User: The target is a Myb/SANT-like domain-containing protein from Gossypium: MGIRAKSNLDRSRTIWTPEMDRYFIDLMLEQLNKGNRFDDHVFSKTAWMNMNSSFNERFKFEYEMDVLKNRHKTLRNLYKAVKNLLNQKGFNWDSTRQMVIAENKIWDEFIKVNPDVRPYRVKTIPYYDDLGIIYGDNSARKKGNDSSLILLGLKFGGPL

The starting design is an 82-residue minibinder: GLTPEERREAKRRRLQREAPIEWAEAFRLADKLTAMRMHRDRRTGAGAGIDPAEERAIAAVAEEFDQAMDRYTMILPELENL

This is the structural model for those sequences.
Amino acid sequence: MGIRAKSNLDRSRTIWTPEMDRYFIDLMLEQLNKGNRFDDHVFSKTAWMNMNSSFNERFKFEYEMDVLKNRHKTLRNLYKAVKNLLNQKGFNWDSTRQMVIAENKIWDEFIKVNPDVRPYRVKTIPYYDDLGIIYGDNSARKKGNDSSLILLGLKFGGPL
Amino acid sequence: GLTPEERREAKRRRLQREAPIEWAEAFRLADKLTAMRMHRDRRTGAGAGIDPAEERAIAAVAEEFDQAMDRYTMILPELENL
């Protein structure tokens, strides 16, 4: 069973484990509690430096900040996709299973029109509530953020 | 070599080729995982106990699925930046 590491991404693809995600999310929550995130969901340069230093020390890595910044974007996009699904009628959050749930008929009908959401039927998103604290609705009233609701279909590779 | 613009365009074309491949893999694994969970749920709903080998197999496929989703979703920010 070969791995297509070079064909998947351009370089140095990082494999994220649940422990790495948990720790990174805790670092972001810590910086948010310290006030080191601006109202537009942008962490300060000092916050990124501190998080990167702590992350590398904890896991014995020597990553540049772009590794964490890319994961931040991935987690934010994941949060937005799930939030958009949860805004649809019949879709609910199951906090025990950490996933979106809906009746099979509702999934089938929604996927027919929005095929790109199909993987979210089985996607477990640990710490979704914490992502809500980091990326959540309180900042959505900061103008422009409502346009993010347009992202769902196109963000996942579109009509592919 | 390539100019910076030529490198960006080559990267864009590569990511555009790779995105559907990773997405299709995520779809395949999602279908596989759904089927495995339904089979397990039918067994346990009929009174059978937890099968540790089945649980390990489900967990392994769930991990493969998470990695395929990660590969795909990491491409999206890069494409948006090109």

Where do they meet?

Advisor: The binder's helices gather around target Pro119, Val122 and their neighbours. Helix 1 supplies Trp23, Phe27 and Leu33, and helix 2 supplies Phe65 and Met69. Binder Asp31, Asp66 and Asp70 form salt bridges with target Arg118, Lys123 and Arg71, respectively. All structures and outcomes here are computed, so any change in binding is predicted rather than measured.

User: What does Asp70→Asn do in the first trial?

Advisor: It ranks far lower than the start. Asp70, on binder helix 2, pairs with target Arg71, and asparagine keeps roughly its shape without the charge. The variant cannot be placed reliably on the target, so it is only an inference that the starting interface depends on this salt bridge.

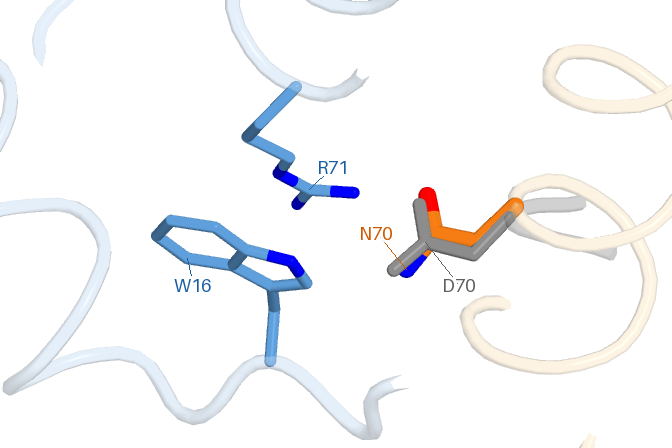
Asp70→Asn, laid onto the earlier pose, with the old side chain in gray, the new one in orange, and target Trp16 and Arg71 in blue. The close-ups each come from a single predicted structure, whose polar contacts are dashed; the text goes by what most predictions agree on, which may be fewer bonds.

User: What about Leu76→Asn?

Advisor: That variant ranks lower. On helix 2, binder Leu76 grazes target Lys155 and Phe156, while asparagine grazes only Lys155. The binder shifts, and its Trp23 leaves target Asp116 and Pro119 for Pro159. The cost may come from this rearrangement more than from the light contact lost.

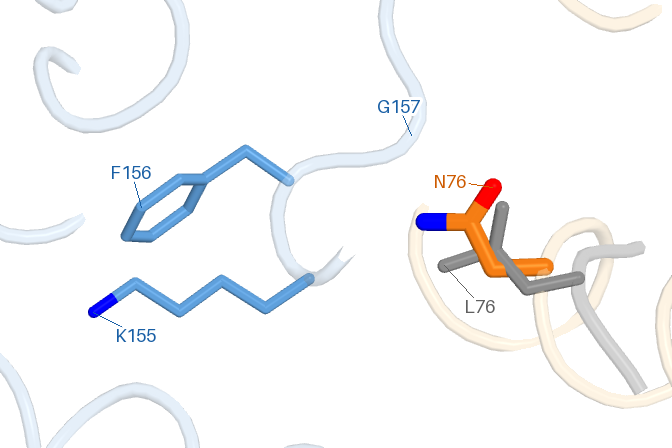
Leu76→Asn beside target Lys155, Phe156 and Gly157.

User: How does Ile21→Ala fare?

Advisor: It ranks about level with the start, which remains the best design so far. Neither side chain at this helix 1 position keeps hold of the target, which may be why trimming it is tolerated. The pose moves, bringing binder Trp23 against target Gly157 and binder Glu78 against target Arg11, without a net gain.

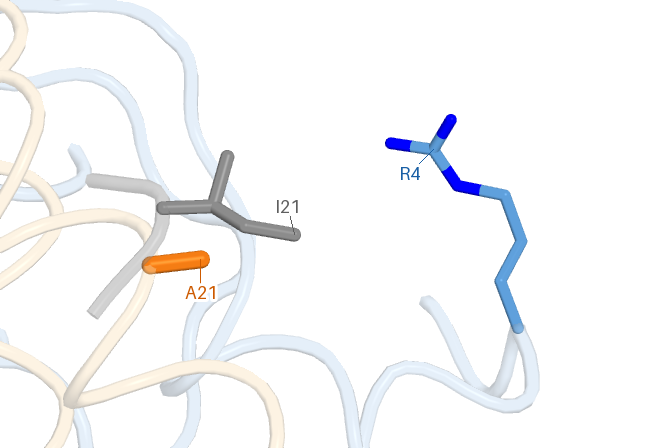
Ile21→Ala with target Arg4.

User: And Ala30→Leu?

Advisor: The design ranks far lower. Binder Ala30, on helix 1, lies just within reach of target Pro119 and Val122, and with leucine no dependable binding arrangement emerges. A plausible reading is that the gap accepts a methyl group but has no room for a larger, branched side chain.

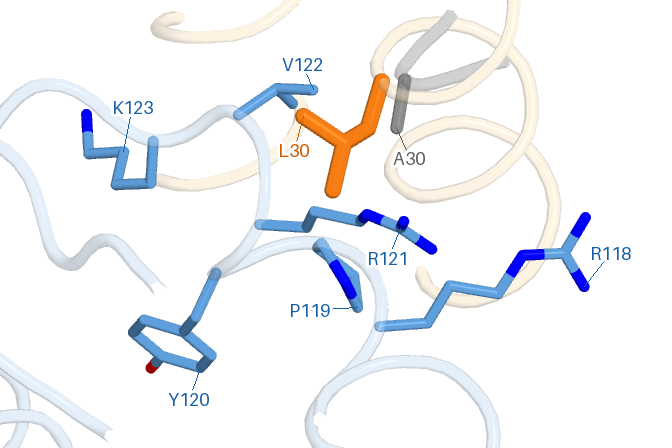
Ala30→Leu, laid onto the earlier pose, with target residues Arg118 through Lys123.

User: What happens with Arg14→Tyr?

Advisor: The ranking is essentially unchanged. Binder Arg14, on helix 1, has no consistent partner in the starting design. In a shifted pose, tyrosine skims target Arg4, Ser7, Leu9 and Arg13, probably too lightly to bury its ring. The substitution is not kept.

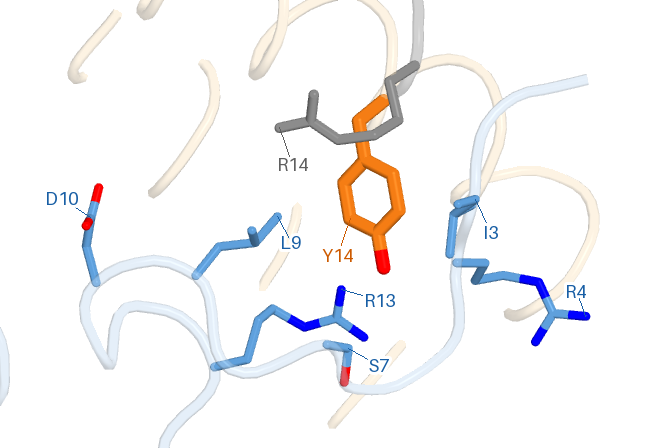
Arg14→Tyr with target Arg4, Ser7, Leu9 and Arg13.

User: How does Met69→Phe compare?

Advisor: It ranks far higher and becomes the best design so far. Binder Met69, on helix 2, rests against target Pro119 and Tyr120. Phenylalanine keeps those contacts and also reaches target Leu78 and Lys123. Its broad, rigid ring likely fills this largely nonpolar patch better than flexible methionine does.

Elsewhere, binder Glu18 gains a salt bridge with target Arg13, and binder Met74 meets target Ser12. Against that, binder Arg14 approaches the like charge of target Arg13, and binder Trp23 loses its packing against target Asp116.

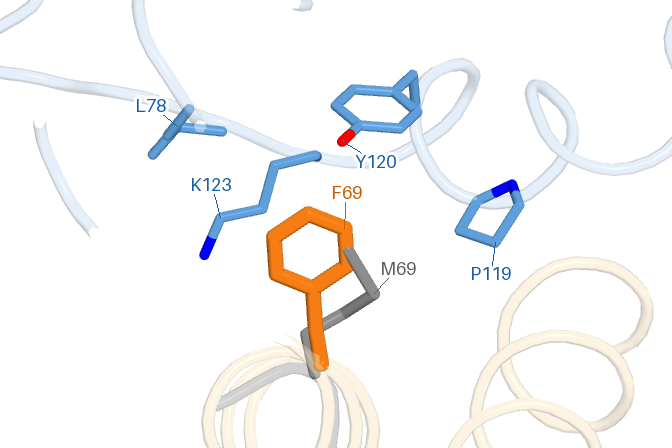
Met69→Phe among target Leu78, Pro119, Tyr120 and Lys123.

User: With Phe69 carried forward, what does Trp23→Lys do?

Advisor: This ranks higher, so the best design so far now carries both substitutions. On helix 1, tryptophan hydrogen-bonds to target Asp116 and lies against Pro119, whereas lysine forms a salt bridge with Asp116. A positive charge appears to suit that acidic partner better than the bulky ring does.

The pose also adjusts, and binder Ala30 settles onto target Pro119. Binder Phe27 and Met74 part from target Pro115 and Ser12, respectively, and binder Thr73 loses a backbone hydrogen bond with target Thr74.

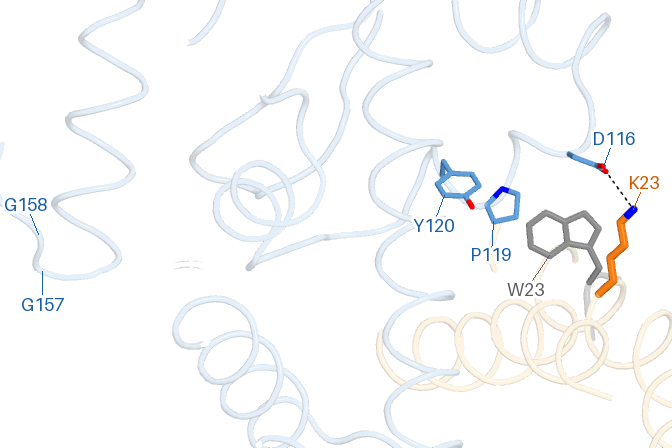
Trp23→Lys with target Asp116, Pro119 and Tyr120.

User: What if Glu18→Phe is added to that?

Advisor: It ranks about the same. In the best design so far, Glu18 on binder helix 1 only brushes target Leu9 and Arg13, and phenylalanine finds no lasting contact. Binder Arg71 gains a backbone hydrogen bond with target Arg13, but the ring itself seems to have nothing to settle against.

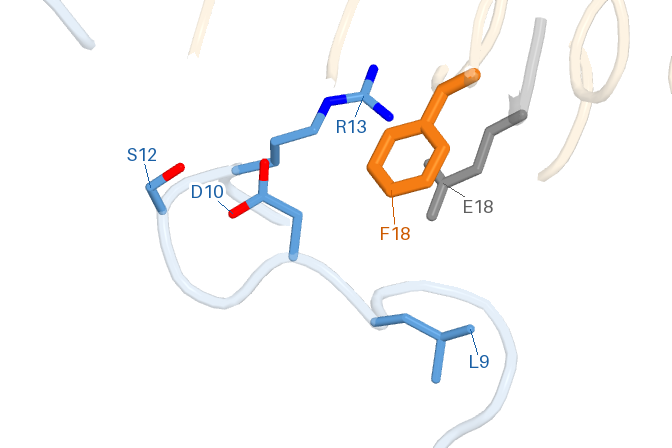
Glu18→Phe with target Leu9, Asp10, Ser12 and Arg13.

User: What comes of Glu80→Ala?

Advisor: The rank holds steady. Binder Glu80, near the end of helix 2, has only a glancing contact with target Lys73, which alanine gives up, so these opposite charges probably contribute little. Binder Met74 gains a backbone hydrogen bond with target Asn70 and packing against target Arg71, and binder Pro77 also meets that asparagine, all without evident benefit.

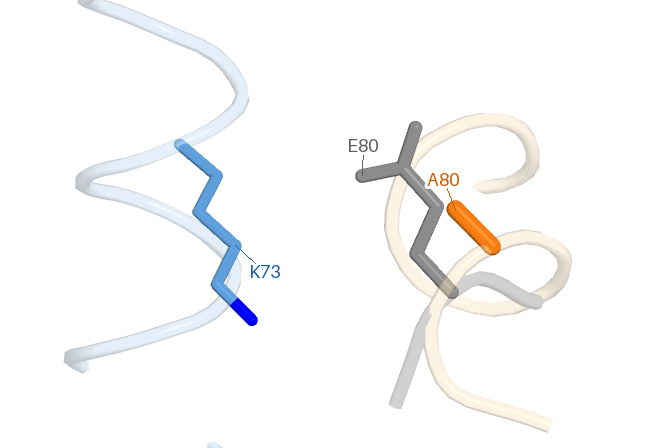
Glu80→Ala with target Lys73.

User: And Phe27→Pro?

Advisor: It ranks far lower than the best design so far. Binder Phe27 spreads across target Asp116, Arg118 and Pro119, while proline retains only Arg118 and Pro119. Binder Ala30 also comes away from target Pro119, and binder Met74 from target Thr74. Proline offers less surface and lacks the backbone NH needed for helical hydrogen bonding, so it may both thin the packing and distort helix 1. This trial cannot separate those effects.

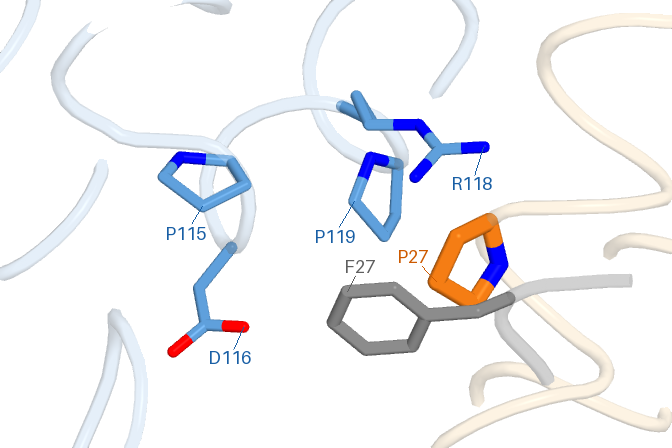
Phe27→Pro beside target Pro115, Asp116, Arg118 and Pro119.

User: Where does Pro77→Ile land?

Advisor: Roughly level with the best design so far. On helix 2, binder Pro77 sits against target Lys73 and Thr74, and isoleucine against target Asn70 and Lys73. Isoleucine usually fits a helix more easily, but here the pose shifts, and binder Ala30, Phe69 and Met74 lose their packing with target Pro119, Leu78 and Thr74, respectively. Gains and losses may cancel, and proline stays.

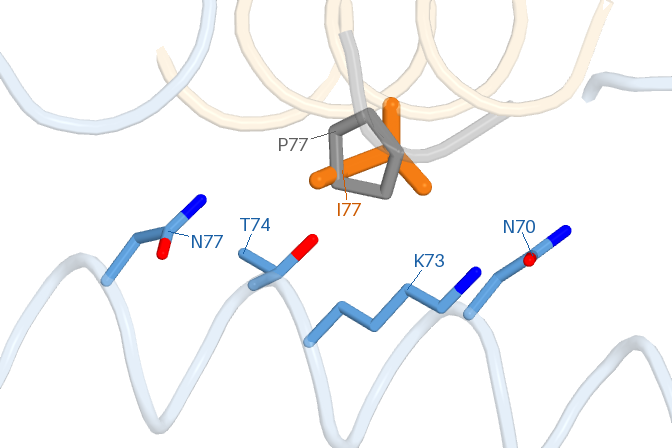
Pro77→Ile with target Asn70, Lys73, Thr74 and Asn77.

User: What is the effect of Glu78→Tyr?

Advisor: There is no clear change in rank. Binder Glu78, on helix 2, grazes target Ser12 and Asn70. In an altered pose, tyrosine leans on that asparagine, as does binder Pro77, while binder Met74 leaves target Thr74. This looks like an even exchange of packing.

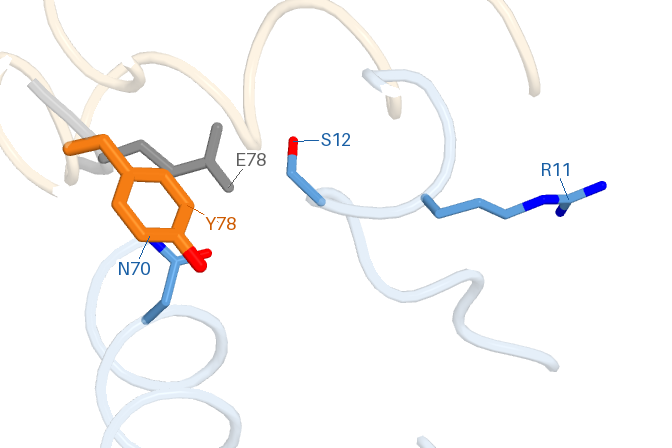
Glu78→Tyr with target Arg11, Ser12 and Asn70.

User: How about Met74→Trp?

Advisor: It ranks neither clearly higher nor lower. Binder Met74, on helix 2, lies against target Trp16 and Thr74, whereas tryptophan lies against target Arg13. The binder repositions, and its Asp70 gains a salt bridge with that arginine. Hydrogen bonds also form between binder Thr73's backbone and target Thr74, and between binder Glu78 and target Asn70. The larger ring seems to yield a different but comparable fit, so methionine remains.

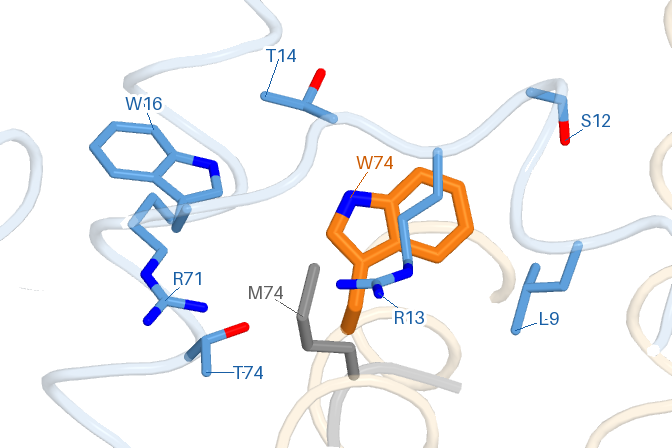
Met74→Trp with target Arg13, Trp16, Arg71 and Thr74.

User: What does Asp70→Asn do now that the binder has Phe69 and Lys23?

Advisor: This time it ranks about the same as the best design so far. The salt bridge to target Arg71 becomes a hydrogen bond, and the new amide also bonds to the backbone of target Trp16. Since the same substitution is so costly in the starting design, Phe69 and Lys23 may hold the binder well enough for neutral hydrogen bonds to suffice, though neither can be credited alone. Aspartate is retained.

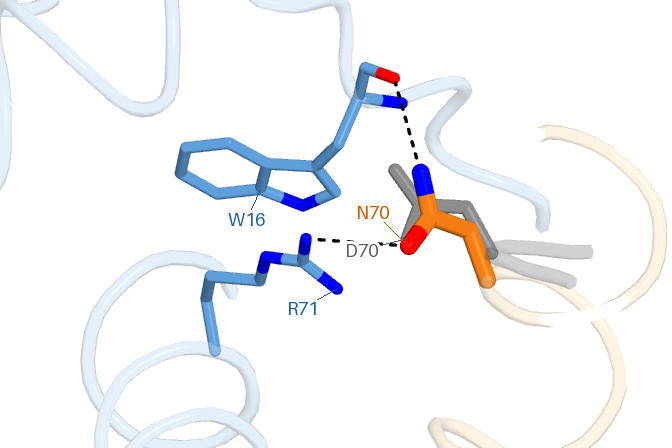
Asp70→Asn beside target Trp16 and Arg71.

User: And Arg14→Thr?

Advisor: The ranking hardly moves. Binder Arg14 now hydrogen-bonds to target Ser12, and the shorter threonine makes no persistent contact. Together with the tyrosine trial, this suggests that little depends on this helix 1 side chain.

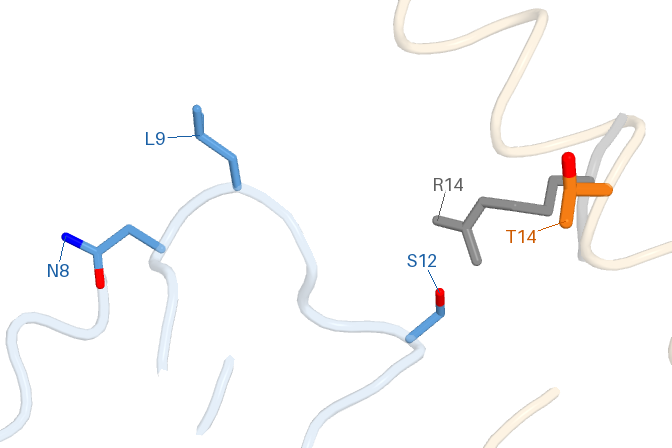
Arg14→Thr with target Asn8, Leu9 and Ser12.

User: What does Arg37→Glu do?

Advisor: It leaves the rank much as it is. Binder Arg37, on helix 1, lightly touches target Met99 and Val122, and glutamate is similarly peripheral to target Arg97 and Val122. No salt bridge appears, which may explain why reversing the charge matters so little.

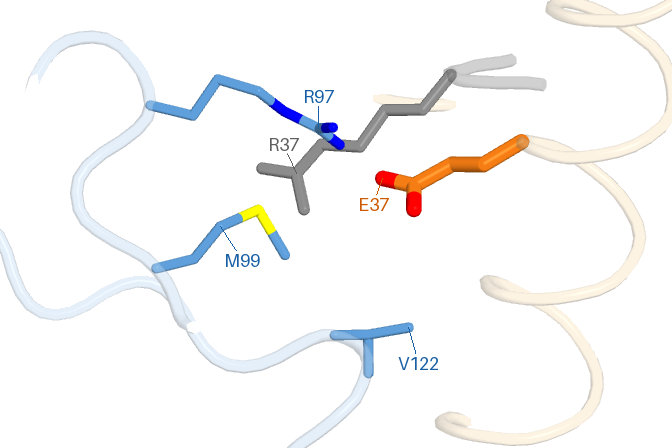
Arg37→Glu with target Arg97, Met99 and Val122.

User: Which design is best overall?

Advisor: The one carrying Trp23→Lys + Met69→Phe, which ranks far higher than the start and has a confidently predicted interface. Its sequence is: GLTPEERREAKRRRLQREAPIEKAEAFRLADKLTAMRMHRDRRTGAGAGIDPAEERAIAAVAEEFDQAFDRYTMILPELENL

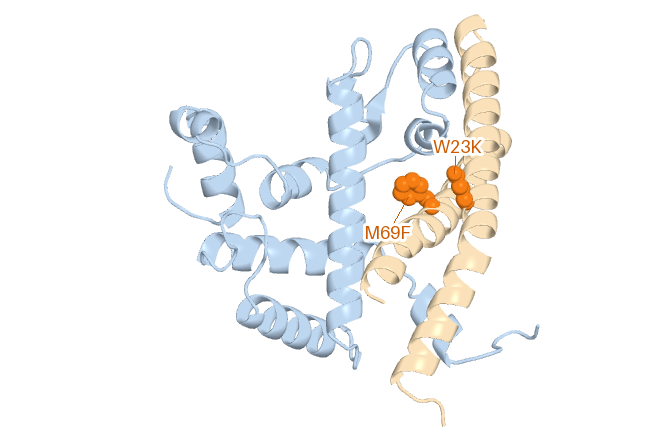
The whole final complex, with the target in pale blue, the binder in pale orange, and the side chains from Trp23→Lys + Met69→Phe as orange spheres.

User: What does this target want from a binder?

Advisor: The predictions favor close nonpolar packing around target Pro119, Tyr120 and Val122. Binder Phe27, Leu33 and Phe65 contribute, and phenylalanine at binder position 69 extends the packing to target Leu78. Binder position 30 appears to need a small side chain such as alanine.

Around that patch they favor complementary charges, notably binder Lys23 facing target Asp116. Binder Asp31 and Asp66 pair with target Arg118 and Lys123, though, like binder Leu33 and Phe65, they go untested. Opposite target Arg71, aspartate is the safer choice at binder position 70, since asparagine is tolerated only in the improved design.

The substitutions tried at binder positions 14, 18, 21, 37, 74, 77, 78 and 80 make little predicted difference. The predictions argue against bulk at binder position 30, proline in place of Phe27 and, at least in the starting design, polar asparagine in place of Leu76.